Tuning a nanobody against a Lactobacillaceae DUF1659 domain-containing protein

Target, the DUF1659 domain-containing protein: MSQKWLKTSVQYLISGEGHSTPIKRNYNTVAQNITDDQLNKFGAAIASLSNDSVNDIFVTTKQEANA

Starting nanobody (VHH): EVQLVESGGGLVQPGGSLRLSCAASGRTSSILVMAWYRQAPGKGRELVAGILEGVITEYADSVKGRFTISRDNAKNTLYLQMNSLRPEDTAVYYCVAILLVGVDPSGTDYEFEHYWGQGTLVTVSS

Predicted structure:
């Protein structure tokens, strides 16, 4: 029996002078094979639009096991 | 340098649909992220939907289930399919492209350039 990938989700914690606490940005339709390099590039790119920085990146993978 | 040209805006009744297009030209191979932002009168710009290299797509909560972002890599064109339109969707919709133009030698600092389209007006009114 093998596990079937269902989805990958990513949460960025983003900080900047305009925020008293880090804000969360969630992405729920992420490719199965996303690399650390792609995660860093995307987070940095999105943060750059508001002059913010990425504090943390959390990746969650959901898989289905068949009996 | 990248140029972005939006089209497809217009007047539509509540419950209607529109499809926005953003044609990219120039140094399109350097584009890392494309996204749609919108700005209603008297408000700031807000993210509607974004796509990174076909591997990440995401939507603002207010448009989930109604809007679909897609990208045609062969045509370098970003699309936004807007269904079930509501009056609160009325705004100027902007296409933005984020280019990765540099990485420092340590690989920890990124240099980006941002290119915005002229905007296309969407009005949802009965």
């Amino acid at each position: 029996m093998s596990q079937k990938w269902l989805k990958t989700s990513v949460q960025y914690l983003i900080s900047g002078e305009g925020h008293s606490t880090p804000i969360k940005r969630n992405y729920n339709t992420v490719a199965q094979n996303i690399t650390d390099d792609q995660l860093n590039k995307f987070g940095a790119a999105i943060a750059s639009l508001s002059n913010d920085s990425v504090n943390d990146i959390f990746v969650t993978t959901k898989q289905e096991a068949n009996a | 340098e990248v140029q972005l040209v939006e089209s497809g805006g217009g007047l539509v009744q509540p419950g209607g649909s529109l499809r926005l297009s953003c044609a990219a030209s120039g140094r399109t191979s350097s584009i890392l992220v494309m996204a749609w932002y919108r700005q209603a009168p008297g408000k700031g710009r807000e993210l509607v939907a974004g796509i990174l290299e076909g591997v990440i797509t995401e939507y603002a909560d207010s448009v989930k289930g109604r809007f679909t972002i897609s990208r045609d890599n062969a045509k370098n064109t970003l699309y936004l399919q807007m269904n079930s339109l509501r009056p609160e969707d009325t705004a100027v919709y902007y296409c933005v492209a984020i280019l990765l133009v540099g990485v420092d030698p340590s690989g920890t600092d990124y240099e980006f350039e941002h290119y915005w389209g002229q905007g296309t007006l969407v009005t949802v009114s009965s």

The site on the target combines a helical stretch from Asp37 to Leu49 with strand residue Tyr27 and the loop between them. The nanobody's CDR2 sits against that strand and loop and the helix residue Phe42, while CDR3 lies along the helix, supported by CDR1 and framework Tyr37. Numbering is sequential along each chain and follows no antibody scheme. All structures and rankings here come from computation, and none from measurement. Each mutant is built on, and compared with, the current lead, meaning the best design so far.

1. Val55Thr/His114Asn changes both ends of the interface. In CDR2, Val55 makes a backbone-to-backbone hydrogen bond with target Ala31. In CDR3, His114 hydrogen-bonds to target Ser48 and rests against both it and Leu49. The mutant ranks about the same as the starting design, which remains the current lead. Its pose is too uncertain to tell what either new side chain touches.

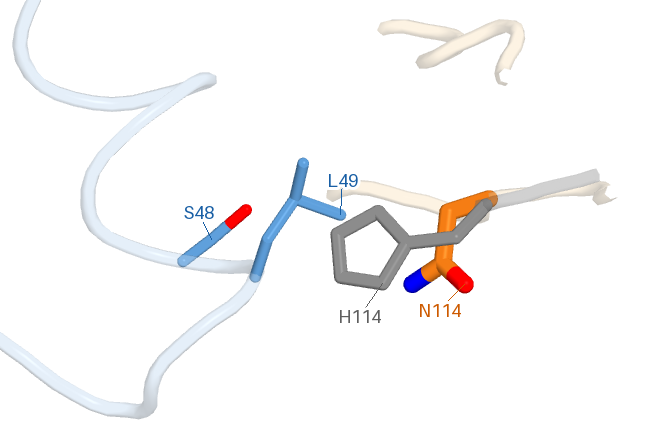
His114Asn beside target Ser48 and Leu49, with the old side chain in gray, the new one in orange and target residues in blue. Here and below, any dashes link polar atoms that lie close in one sampled model; the text follows the consensus of the predictions, so the two can differ.

2. Tyr110Met replaces a CDR3 ring that lies against target Asn40, Lys41 and Ala44. The ranking hardly moves, so Tyr110 stays. Methionine still reaches target Asn40 and Lys41 but gives up Ala44, which suggests that a flexible nonpolar chain can do most of the ring's job.

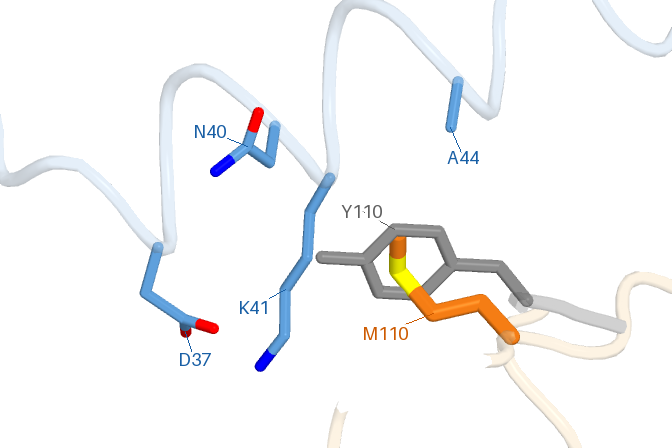
Tyr110Met with target Asp37, Asn40, Lys41 and Ala44.

3. Ile98Arg puts a long, positively charged side chain where CDR3 meets target Ala45 and Leu49. It ranks worse and is dropped. No reliable pose emerges, but both target residues are nonpolar, so a likely cost is burying a charge with nothing to pair it with.

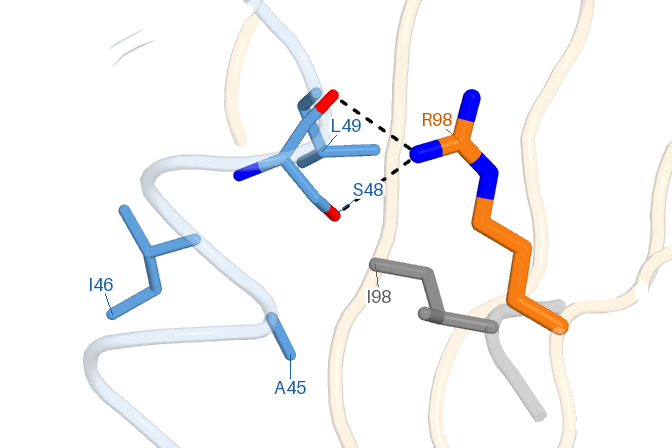
Ile98Arg with target Ala45, Ile46, Ser48 and Leu49.

4. Ile56Trp/Thr57His alters two CDR2 neighbors. Ile56 nestles among target Tyr27, Val30, Ile34 and Phe42, whereas Thr57 only grazes target Thr29. The pair ranks level with the current lead and is not kept. Trp56 touches the same hydrophobic cluster, His57 hydrogen-bonds to the backbone of target Thr29, and binder Glu58 also gains a hydrogen bond to that threonine. The cluster apparently has room for a larger side chain, but the added bonds bring no visible net benefit.

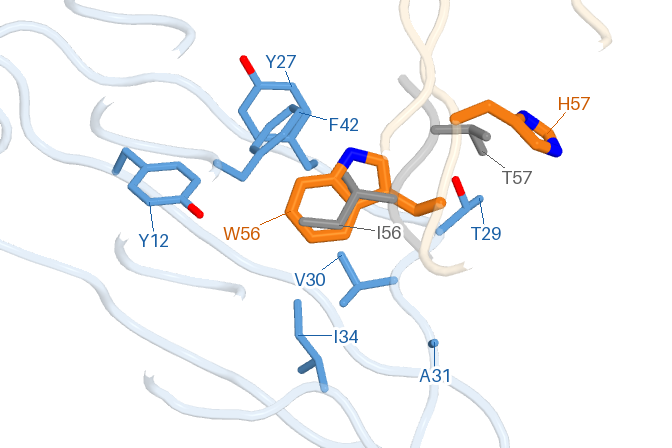
Ile56Trp/Thr57His among target Tyr27, Thr29, Val30, Ile34 and Phe42.

5. Val96Glu/Ile98Val adds an acid to CDR3 and trims a nearby side chain by one carbon. Val96 lies at the edge of target Leu49, and Ile98 covers target Ala45 and Leu49. This one ranks worse, so neither replacement is retained. The model gives no dependable placement. A charge near a nonpolar patch could be responsible, as could thinner packing at position 98.

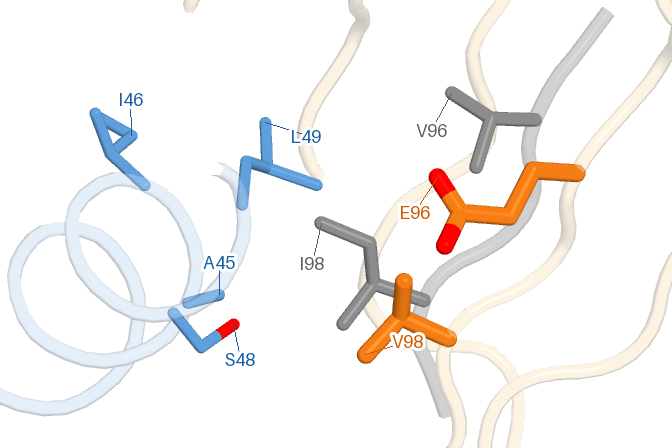
Val96Glu/Ile98Val with target Ala45, Ile46, Ser48 and Leu49.

6. Ile98Leu/Leu100Lys moves the branch point of the side chain facing target Ala45 and Leu49, and replaces a CDR3 leucine that leans on target Lys41. The result ranks worse and is set aside. With the pose unresolved, repulsion between binder Lys100 and target Lys41 is only a plausible guess, and the altered shape at position 98 may matter too.

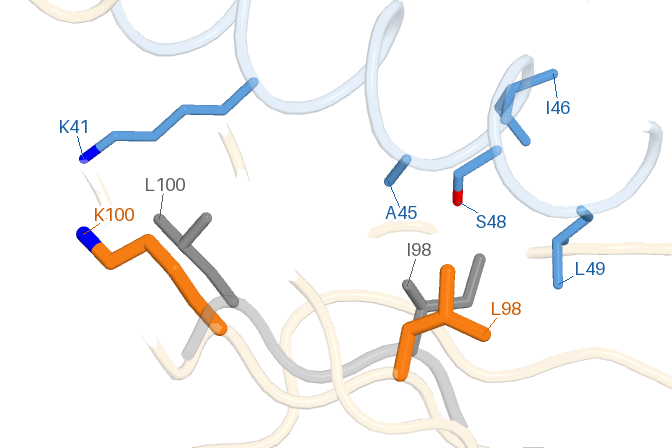
Ile98Leu/Leu100Lys with target Lys41, Ala45, Ile46, Ser48 and Leu49.

7. Leu52Ile swaps one isomer for another where CDR2 touches target Phe42. There is no real change in rank, and the current lead keeps Leu52. The new contacts cannot be read with confidence, though preserved size and hydrophobicity would fit a neutral result.

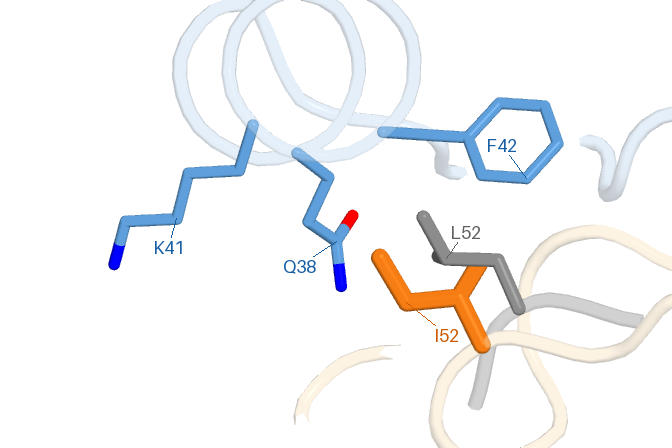
Leu52Ile with target Gln38, Lys41 and Phe42.

8. Phe112Met replaces the CDR3 ring that covers target Ala44, Ala45 and Ser48. It ranks on a par with the current lead, so Phe112 remains. Methionine reaches the same residues. Their small side chains leave a shallow surface on the helix, and covering it does not seem to require an aromatic ring.

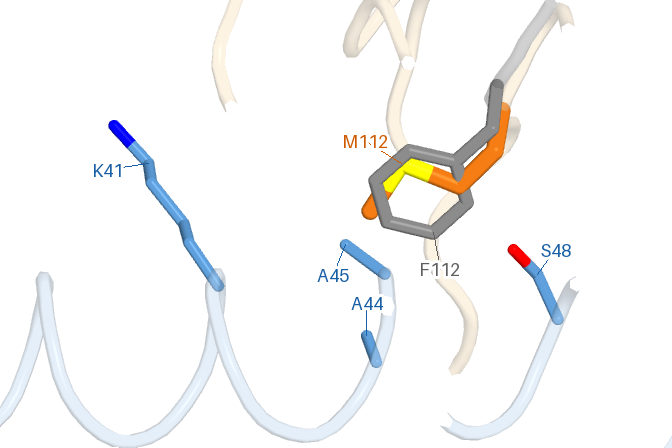
Phe112Met with target Lys41, Ala44, Ala45 and Ser48.

9. Thr57Arg/His114Asn changes the threonine that brushes target Thr29, along with the histidine that hydrogen-bonds to target Ser48 and touches Leu49. The mutant ranks about the same and is not carried forward. Arg57 pairs its backbone with that of target Thr29, while Asn114 keeps target Leu49 but loses Ser48. Elsewhere, binder Val55, Ile98 and Trp116 pick up target Gln38, Ile46 and Leu49, respectively. Gains and losses may simply cancel.

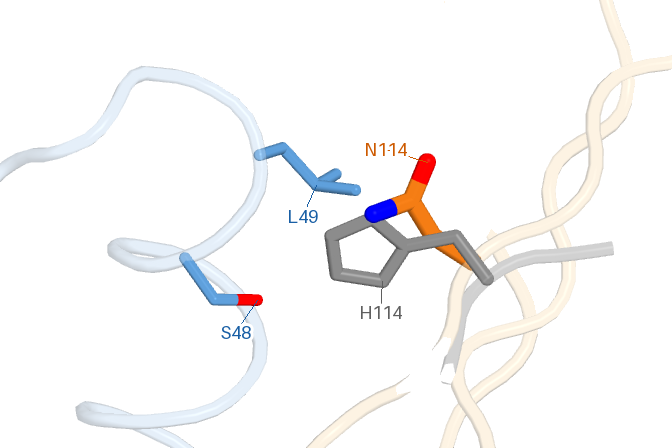
The His114Asn replacement of this pair, with target Ser48 and Leu49.

10. Phe112Ser puts a small polar residue in place of the ring over target Ala44, Ala45 and Ser48. The design ranks worse and is discarded. Its placement is uncertain, but since methionine is tolerated here, serine is probably too short or too polar to cover this part of the helix.

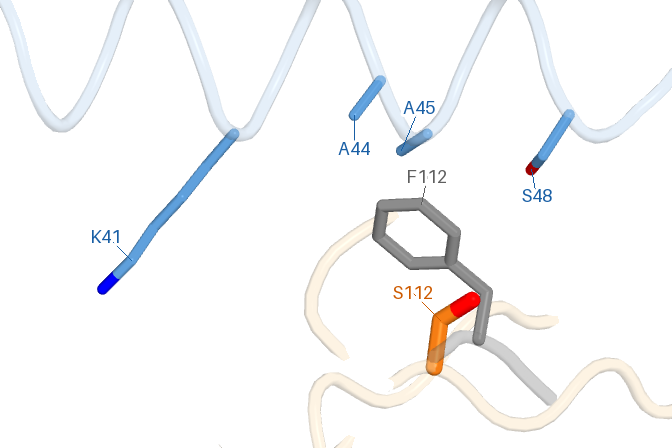
Phe112Ser with target Lys41, Ala44, Ala45 and Ser48.

11. Val96Ser changes only the CDR3 valine that skims target Leu49. It ranks worse, leaving Val96 in place. There is no trustworthy pose, and so slight an original contact hardly explains the drop. Both mutants with a polar residue here lose ground, so valine may support the base of CDR3 or help shield the neighboring nonpolar patch.

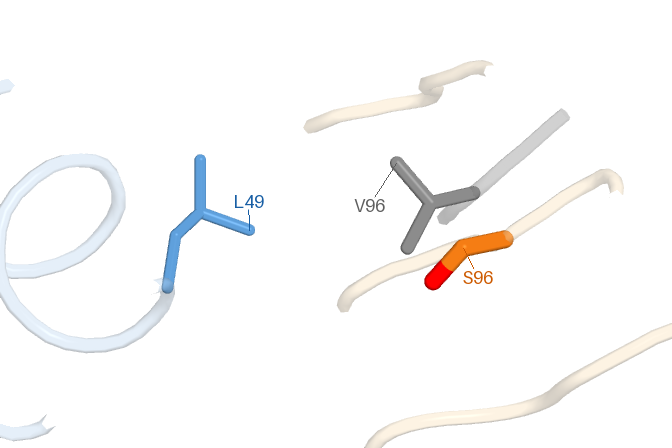
Val96Ser beside target Leu49.

12. Leu32Tyr/Val55Asp enlarges a CDR1 residue resting on target Lys41 and puts a charge at the CDR2 position whose backbone bonds to target Ala31. Together they rank worse, and the starting design is still the current lead. The complex is not modelled reliably. Tyrosine might crowd the helix, or aspartate might be costly to take out of water beside the loop, but the effects cannot be separated.

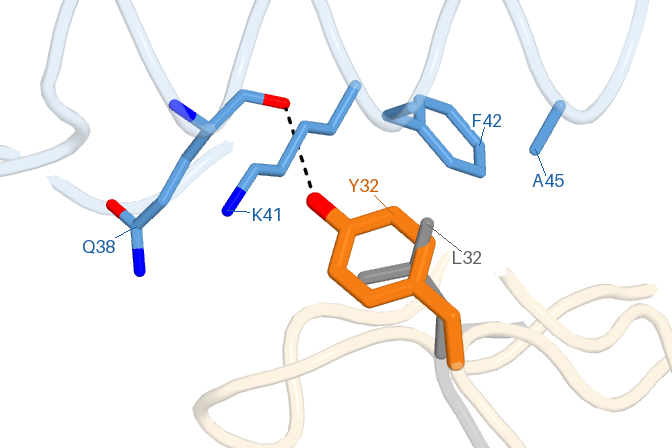
Leu32Tyr with target Gln38, Lys41, Phe42 and Ala45.

13. Leu52Tyr/Glu58Phe brings two aromatic rings into CDR2, where Leu52 touches target Phe42 and Glu58 lies against target Tyr27. This mutant ranks far better and becomes the current lead. Tyr52 spans target Gln38 and Phe42, and Phe58 reaches target Phe42 and Ile46 as well as Tyr27. Binder Val55 also gains contact with target Gln38. The likely explanation is fuller coverage of the hydrophobic surface between strand and helix, with an acid removed from its edge. Because the replacements arrive together, neither can take the credit alone.

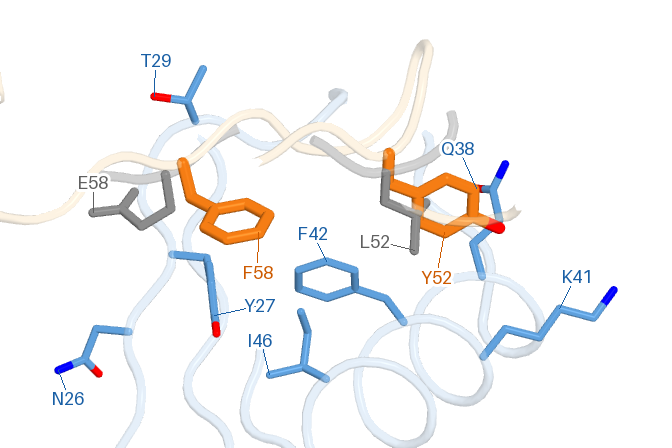
Leu52Tyr/Glu58Phe with target Tyr27, Gln38, Phe42, Ile46 and their neighbors.

14. Val55Leu lengthens a CDR2 side chain that, in the current lead, touches target Ile34 and Gln38 while its backbone bonds to target Ala31. It ranks better and takes over as the current lead, with Tyr52 and Phe58 retained. Leu55 keeps the backbone bond and the contact with target Gln38, though not the one with Ile34. Binder Tyr52 now hydrogen-bonds to the backbone of target Gln38, so the benefit may be indirect, with leucine letting CDR2 settle more favorably against the helix.

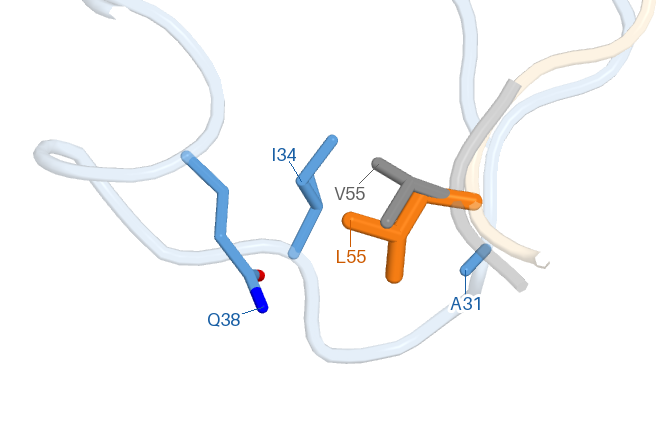
Val55Leu with target Ala31, Ile34 and Gln38.

15. Tyr52Leu/Thr57Glu restores the original residue at position 52 and adds an acid at 57. In the current lead, Tyr52 lies against target Gln38 and Phe42 and bonds to the Gln38 backbone, while Thr57 shares a backbone hydrogen bond with target Thr29. The combination ranks worse and is rejected. The pose shifts: Leu52 keeps the packing without the hydrogen bond, and Glu57 only grazes target Thr29 and Val30. Binder Leu55 loses target Ala31 and Gln38, and binder Ile56 loses target Tyr27. In exchange, binder Glu53 forms a salt bridge with target Lys41, and binder Leu47 and Phe58 reach target Tyr27 and Val30, respectively. These gains apparently do not make up for loosening CDR2 from the target loop, which either replacement could cause.

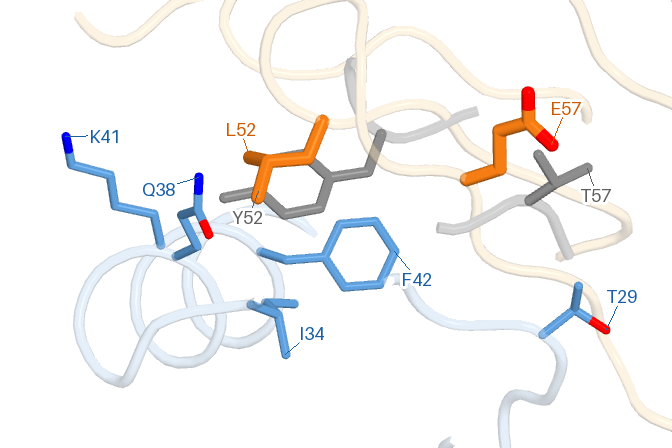
Tyr52Leu/Thr57Glu with target Thr29, Ile34, Gln38, Lys41 and Phe42.

16. Leu32Ile/Thr57Gln changes the CDR1 leucine on target Lys41 and the threonine whose backbone pairs with target Thr29. The ranking is essentially unchanged, and the current lead stands. Ile32 makes only glancing contact with target Lys41 and Ala45, while Gln57 preserves the backbone bond. A bond made by main-chain atoms can survive a change of side chain, which probably explains the tolerance of glutamine.

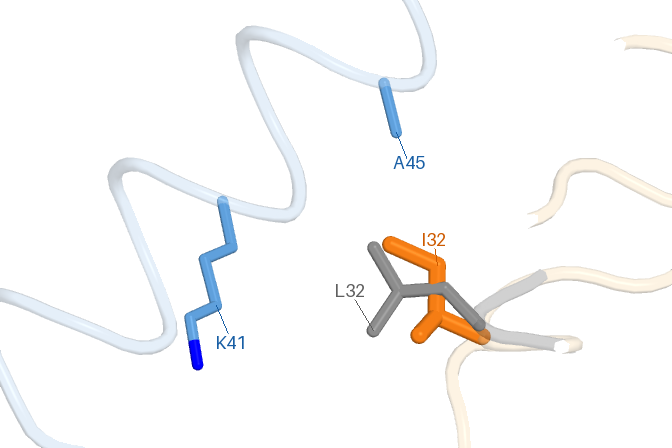
Leu32Ile with target Lys41 and Ala45.

The best design overall is mutant 14, which carries Leu52Tyr/Val55Leu/Glu58Phe. It ranks far better than the starting nanobody, although confidence in its predicted interface is only moderate.

Final nanobody: EVQLVESGGGLVQPGGSLRLSCAASGRTSSILVMAWYRQAPGKGRELVAGIYEGLITFYADSVKGRFTISRDNAKNTLYLQMNSLRPEDTAVYYCVAILLVGVDPSGTDYEFEHYWGQGTLVTVSS

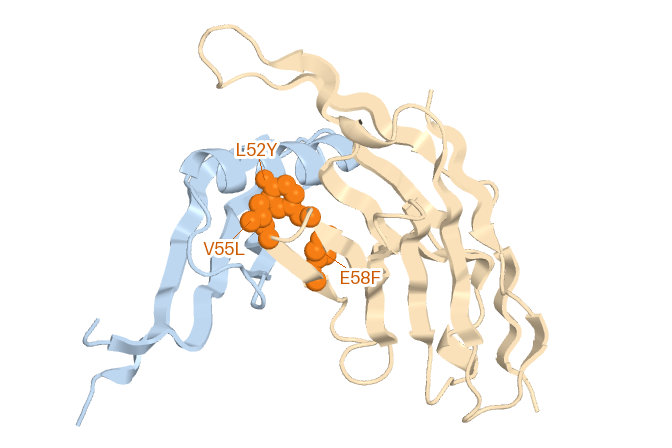
The whole final complex, with the target in pale blue, the binder in pale orange and the Leu52Tyr/Val55Leu/Glu58Phe side chains as orange spheres.

Against this target, the predictions favor an aromatic and aliphatic CDR2 covering the surface around target Tyr27, Phe42 and Ile46. That means binder Tyr52 and Phe58 as a pair, leucine at 55 beside target Gln38, and a substantial hydrophobe at 56, where isoleucine suffices. The favored pose also keeps backbone hydrogen bonds from binder positions 55 and 57 to target Ala31 and Thr29.

Along the helix, the predictions favor preserving the binder's nonpolar contacts: Val33 on target Phe42, Leu32 and Leu100 beside target Lys41, and Tyr37, Val96 and Ile98 around target Leu49. Binder positions 110 and 112 each accept either their original ring or methionine, and the His114 hydrogen bond looks dispensable.

The clearest things to avoid in the binder are arginine at 98 and serine at 96 or 112. Acids at 55, 57 or 96, lysine at 100, tyrosine at 32 and valine or leucine at 98 are also suspect, though each appears only alongside another replacement.